Nanobody mutations at the surface of the RimO N-terminal domain

The surface covered by this nanobody comprised a short strand, the helices on either side of it and a neighbouring loop, with hydrophobic side chains set among acidic ones. It belonged to the MTTase N-terminal domain of RimO, the ribosomal protein uS12 methylthiotransferase of Akkermansia muciniphila. All structures and effects on binding were predicted by computer, not measured.

Target sequence: LTVGLISLGCPKNLVDSEIMIGHLQKAGMTMTPEPELADVMVVNTCAFIDQAKQEAIDAILDIVRARENGAYPENQKLIVAGCLSQRFRKELPALLPEVDAFIGPDQITKLPEIITQVMD

Starting nanobody: QWQLVESGGGLVQAGGSLRLSCTASGFTVSNYDNGWYRQTAGNEREWVAFIFKMGITLYADSVKGRFTISRDNAKNTVYLQMNSLKPEDTAVYYCATIDYSGRRRISWGQGTPVTVSS

Backbone model:
């Protein structure tokens, strides 16, 4: 499995992204910097202020548009992590139905299992 | 405006080493993800080395153990140290900076050719 990671926002999210990469690599998954090669894209978000929230949403929508235009693998999965997922847990699935899973910061160590579940 | 300028390419014999430099202007390299890509004639660019903004590095399998990506923030420069070069490493090498905030934006350098002779 090939995983792409986008880290958005604050220094706290960068620490969480480092932890996620460690768990993914320990689980035998391959990291890629290229969305075009990824079976799964993970976007680690920040939503502390309105500008960071908007930047995170725009980045997610850019991935969705690229997928609709055929630029990414046909069955690519999209996971949104971090503060955006936690703060807006109830609203986001309806607003962003193209996202296959939303995970909070407390779930980042379980990311390999969550990826396996969404790939089913 | 964002600019990336590569240097350090050239002709080298197999087994040799080169160090590529990519100096940025208009932005700070450590605020973004950075990478080195390469392209041979008739093929798409492929990534070879990548550094996340928090400092974790990734390498393509074909270069792992031979290439090292790094940054010098004081010089606003990204490097690619290439050791144990092989003829199959012959390509034009491009540095890139990737901004994922909002719409994805990739800024490319002009490219620096590397030729590895047998």

Residues were numbered sequentially along each chain, without an antibody numbering scheme. At the start, the binder's CDR2 lay against the target's strand, one helix and the loop, framework Trp47 also met the loop, and CDR3 reached target Ile6, Pro35, Glu36 and Asp62. Each trial was made from, and compared with, the best sequence so far, called the working design.

1. G102M with R104I was predicted to bind far worse and was discarded. Binder Arg104 had rested on target Pro35, formed a salt bridge with Glu36 and hydrogen-bonded through its backbone to Asp62, while binder Gly102 had grazed target Asp58 and Asp62. The variant could not be placed reliably, but losing arginine's reach and polar tip was a plausible cost.

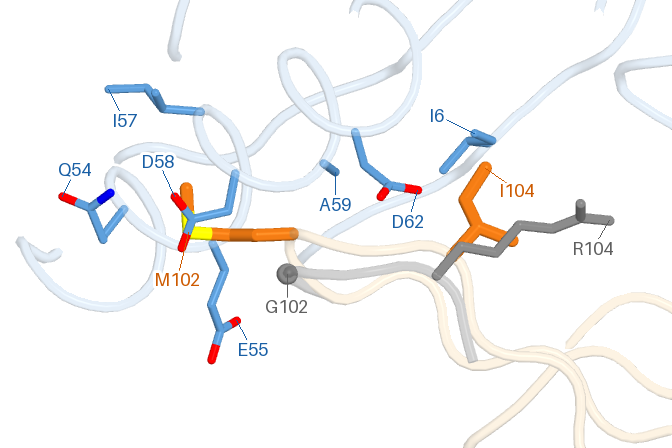
R104I and G102M overlaid on the earlier pose near target Asp58 and Asp62, with old side chains gray, new ones orange and target residues blue. The close-ups each come from a single predicted structure, whose polar contacts are dashed; some don't hold up in repeat predictions, and the text doesn't count them.

2. I56N and R104V were expected to reduce affinity sharply, and neither was kept. No dependable complex emerged. Binder Ile56 had lain against target Glu18 and Ile21, a contact that polar asparagine may have suited poorly, although its effect could not be separated from the loss of binder Arg104.

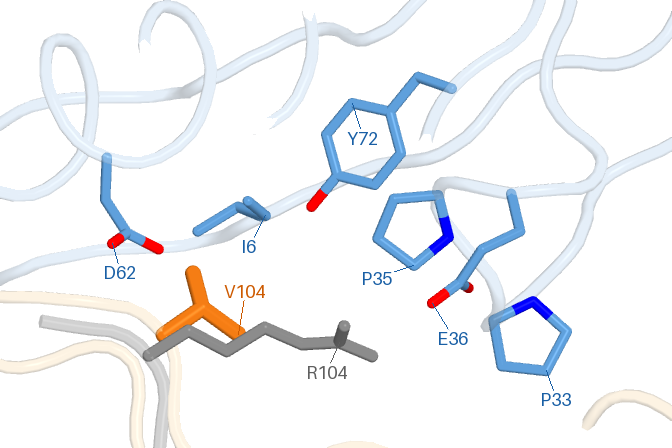
R104V overlaid on the earlier pose beside target Pro35, Glu36 and Asp62.

3. L58S with G102Y was predicted to weaken binding and was dropped. Binder Leu58 had made a hydrophobic contact with target Met31, which a small, polar serine would probably not preserve. The variant's position was uncertain, leaving the tyrosine's role unknown.

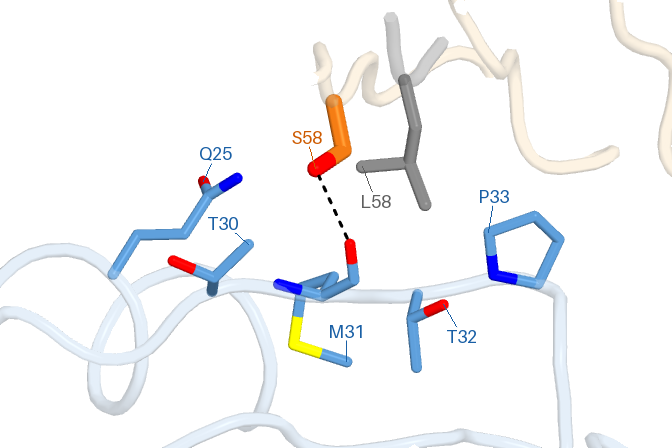
L58S beside target Met31, Thr32 and Pro33.

4. M54I and I56V left predicted binding about the same, so the working design stood. Binder Ile54 retained methionine's contacts with target Leu14 and Ser17 and added Glu18, while the shorter binder Val56 held target Ile21 but lost Glu18. Binder Lys53 also settled against target Ser7. The two aliphatic replacements apparently shared out much the same patch of helix.

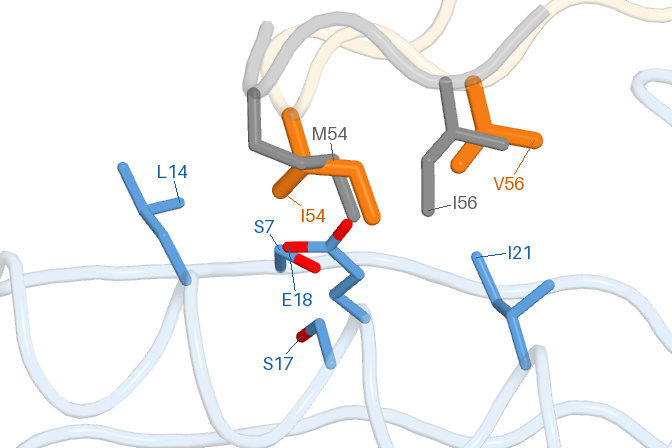
M54I and I56V against target Leu14, Ser17, Glu18 and Ile21.

5. R103K with R104Y was predicted to diminish binding greatly and was set aside. Binder Arg103 had only brushed target Asp62, so the well-connected Arg104 seemed the likelier loss. There was no trustworthy pose to confirm this, and every replacement of Arg104 had come with a second mutation.

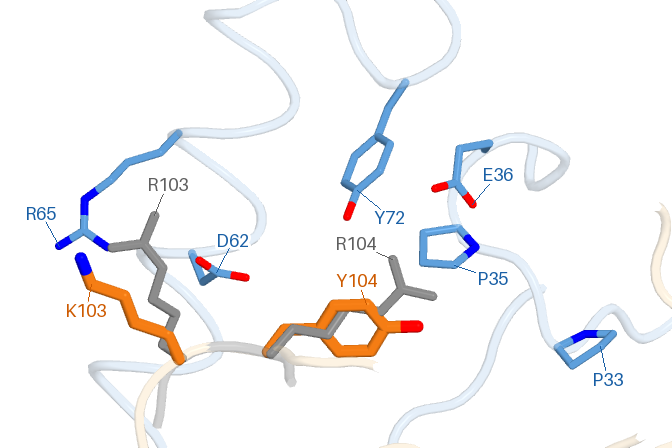
R104Y and R103K overlaid on the earlier pose near target Pro35, Glu36 and Asp62.

6. S101H with R103K was predicted to bind better, and this variant became the working design. Binder Ser101 had scarcely reached target Glu55, whereas histidine lay against both Leu8 and Glu55. Binder Lys103 remained at the margin, and Trp47 gained a hydrogen bond to target Glu34. The histidine ring may have helped by covering surface that serine could not, though it was not tested alone.

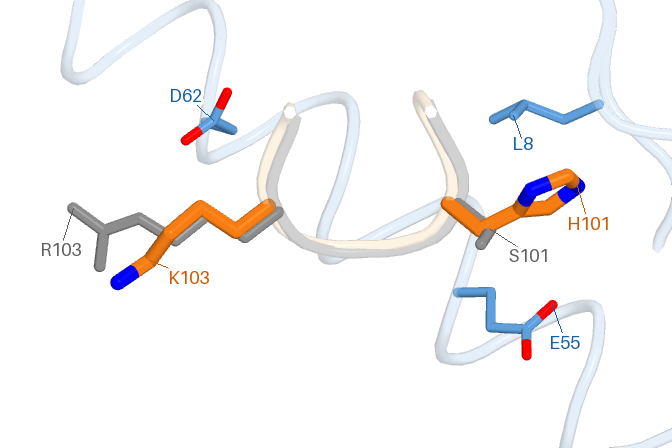
S101H and R103K with target Leu8, Glu55 and Asp62.

7. F52V, K53T and K103N together were expected to reduce affinity severely and were not retained. Binder Phe52 had covered target Leu5 and Ile21, and binder Lys53 had leaned on target Leu14 while hydrogen-bonding to the Ser7 backbone. No reliable pose was obtained, but short, branched replacements plausibly fell short of these partners. Binder Lys103 had little contact to lose.

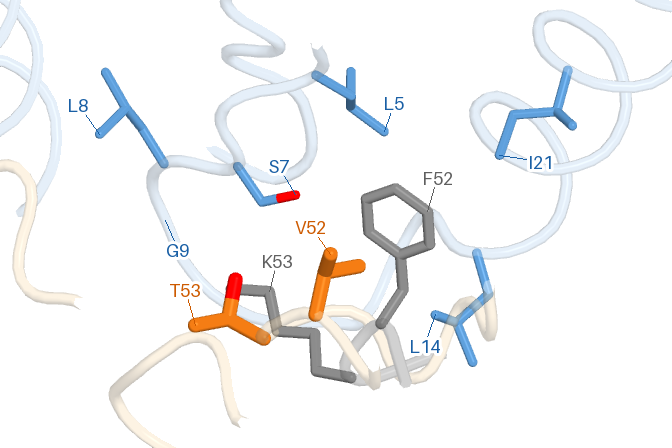
K53T and F52V near target Leu5, Ser7, Leu14 and Ile21.

8. With F50I and K53Q, the nanobody was predicted to bind much worse, so both were rejected. Binder Phe50 had sat on target Pro33, and aromatic rings often pair well with proline. Losing that ring, or the charged amine of binder Lys53, could have been responsible, but the modelled complex was too uncertain to say.

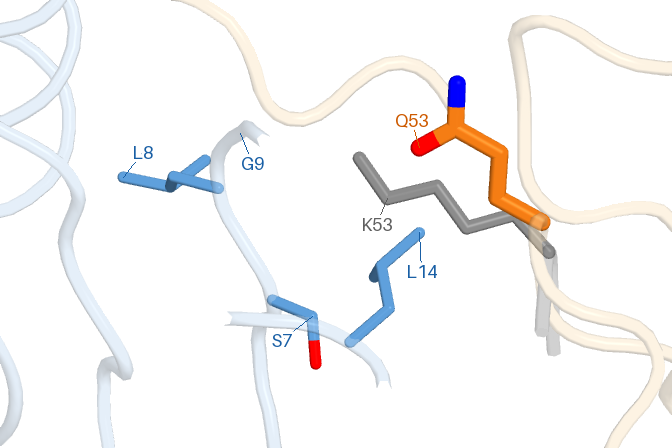
K53Q near target Ser7, Gly9 and Leu14.

9. F52Y, G102H and K103R were predicted to strengthen binding, and all were carried forward. Binder Tyr52 covered target Leu5 and Ile21 as phenylalanine had. In CDR3, His102 found no consistent partner, Arg103 only skimmed target Asp62, and Arg104 lost its backbone hydrogen bond to that aspartate. The contacts did not explain the gain.

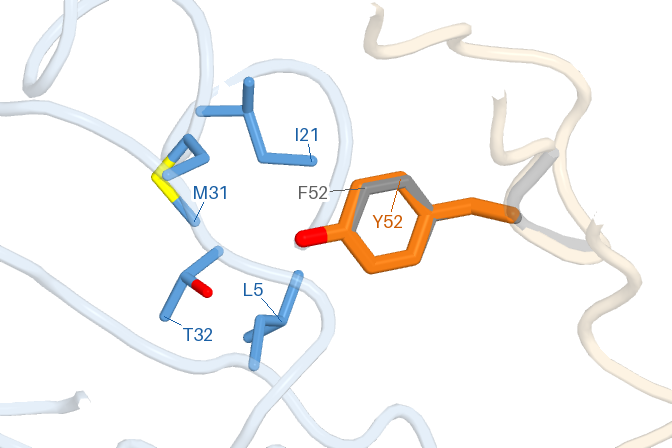
F52Y among target Leu5, Ile21, Met31 and Thr32.

10. M54F with L58V was predicted to weaken binding greatly, leaving the working design unchanged. Binder Phe54 spread beyond target Leu14 to Ser17, Glu18 and Ile21, and binder Tyr37 gained a hydrogen bond to target Glu34. However, where binder Leu58 had pressed on target Met31 and Thr32, valine merely grazed Gln25 and Met31. Valine may have been too short, or the rigid phenylalanine a poor fit despite its wider contact.

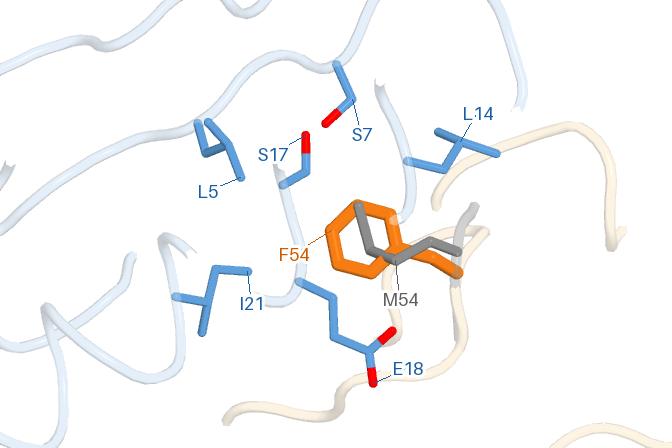
M54F against target Leu14, Ser17, Glu18 and Ile21.

11. K53S, M54G and H101S were expected to reduce affinity steeply and were discarded. Binder Ser53 lost the hydrogen bond to target Ser7 and the contact with Leu14, which binder Gly54 now hardly reached. Binder Ser101 gave up target Leu8. Shortening these side chains probably hollowed out the interface, and a new hydrogen bond from binder Tyr52 to the target's Leu5 backbone did not compensate.

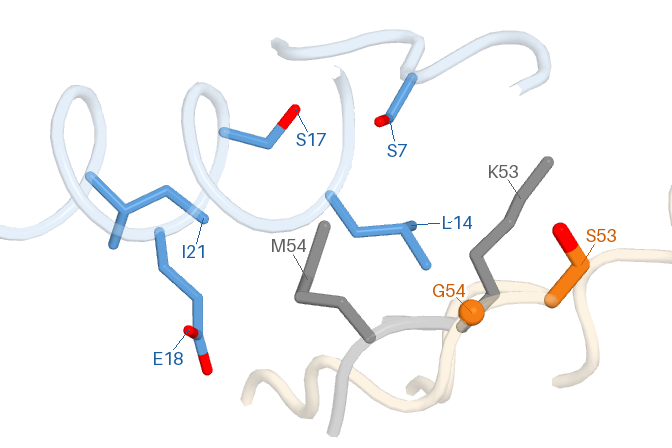
M54G and K53S near target Ser7, Leu14 and Ser17.

12. D99S with R103W was predicted to boost binding, and both entered the working design. Binder Trp103 lay against target Asp62, which arginine had only brushed, while binder His102 now met target Glu55 and Asp58 and hydrogen-bonded to the latter. Binder position 99 had no stable contact before or after. The broad indole may have helped seat CDR3, and removing a negative charge may have eased its approach to the acidic helix, but neither effect was isolated.

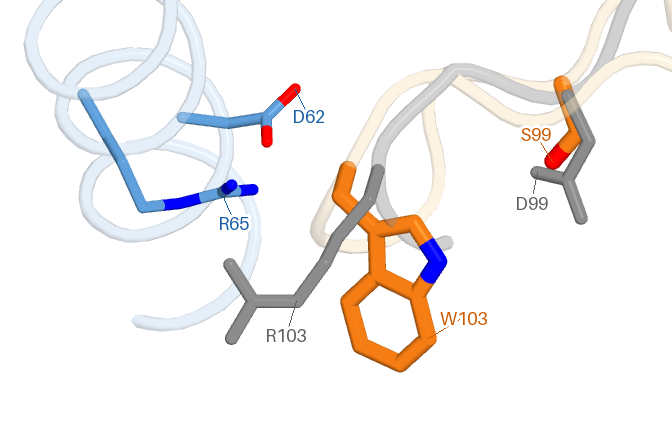
R103W and D99S with target Asp62 and Arg65.

13. The variant carrying Y100D and H102V was predicted to bind far worse and was dropped. Binder Asp100 lost tyrosine's contact with target Ile6. Binder His102 had hydrogen-bonded to target Asp58 and, backbone to backbone, to Ala59; valine instead sat by target Asp62 and Ile63, with a backbone hydrogen bond to Tyr72. CDR3 appeared to have shifted, and the added negative charge probably suited this acidic surface poorly.

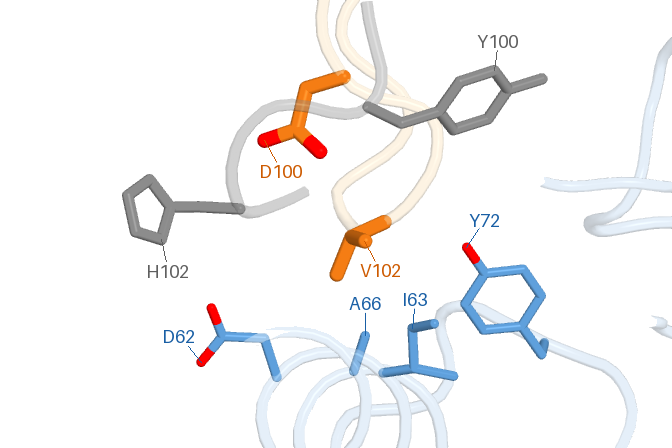
H102V and Y100D near target Asp62, Ile63 and Tyr72, with the old binder overlaid on the new pose.

14. K53W and Y100F were predicted to diminish binding markedly, and neither was kept. Binder Trp53 preserved lysine's contacts and added target Gly9, while binder Phe100 held target Ile6 and added Leu8. Hydrogen bonds were gained elsewhere, but binder His102 lost its links to target Glu55 and Ala59, and binder Arg104 lost a hydrogen bond to the target's Pro33 backbone. A disturbed CDR3 or the missing positive charge may have outweighed the additions.

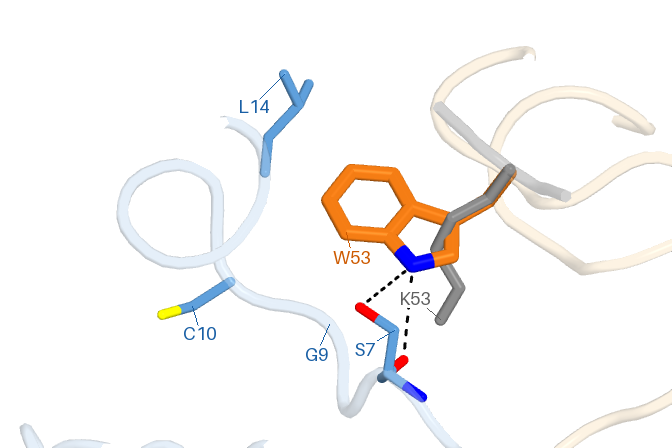
K53W beside target Ser7, Gly9, Cys10 and Leu14.

15. Y52L with L58Y was expected to reduce affinity greatly and was rejected. Binder Tyr52 had covered target Leu5 and Ile21, and binder Leu58 had met target Met31 and Thr32. The variant had no convincing placement, so a shape mismatch from exchanging the aromatic and aliphatic side chains remained only a possibility.

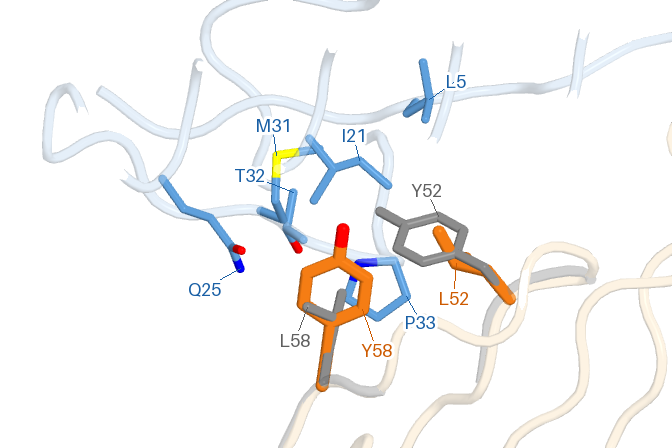
L58Y and Y52L overlaid on the earlier pose near target Leu5, Ile21, Met31 and Thr32.

16. Y52F with H101R was predicted to bind worse and was not adopted. Binder Phe52 still covered target Leu5 and Ile21. Binder Arg101 lay against target Glu55 but lacked the hydrogen bond that histidine made there in the working design. Geometry may have mattered more than opposite charge, although the lost tyrosine hydroxyl could also have contributed.

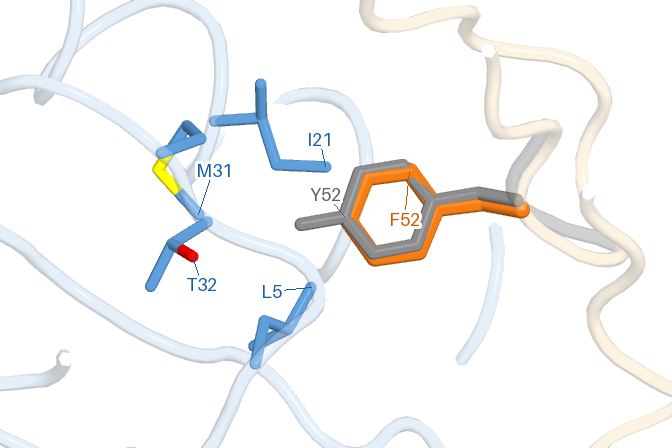
Y52F among target Leu5, Ile21, Met31 and Thr32.

The best design was that of trial 12, which carried F52Y, D99S, S101H, G102H and R103W and was predicted to bind far better than the start, with a confidently modelled interface.

Final nanobody: QWQLVESGGGLVQAGGSLRLSCTASGFTVSNYDNGWYRQTAGNEREWVAFIYKMGITLYADSVKGRFTISRDNAKNTVYLQMNSLKPEDTAVYYCATISYHHWRRISWGQGTPVTVSS

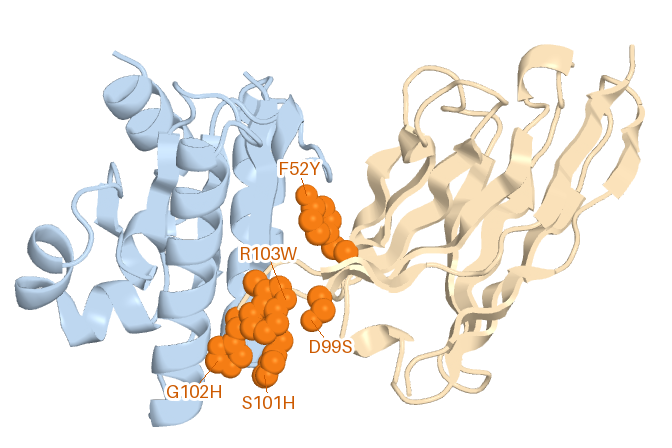
The whole final complex, with the target pale blue, the binder pale orange and side chains that differ from the start as orange spheres.

In and around CDR2, the predictions favored aromatic rings on the target's hydrophobic spots: binder Trp47 and Phe50 on target Pro33, and binder Tyr52 on target Leu5 and Ile21. They also favored lysine at binder position 53, reaching the target's Ser7 backbone, medium-sized hydrophobic side chains at 54 and 56, where isoleucine and valine were tolerated together, and leucine at 58 against target Met31.

In CDR3, they favored Tyr100 on target Ile6, histidines at 101 and 102 hydrogen-bonding to target Glu55 and Asp58, Trp103 on target Asp62, and Arg104 beside target Pro33 and Pro35, along with a neutral residue at 99. Changes to avoid, on these predictions, included replacing binder Lys53 or Arg104, removing the rings at 50 or 52, shortening 58 and placing an acid at 100. Extra bulk was no guarantee of better predicted binding, even when it added contacts. Because every trial combined mutations, each single-position preference remained an inference.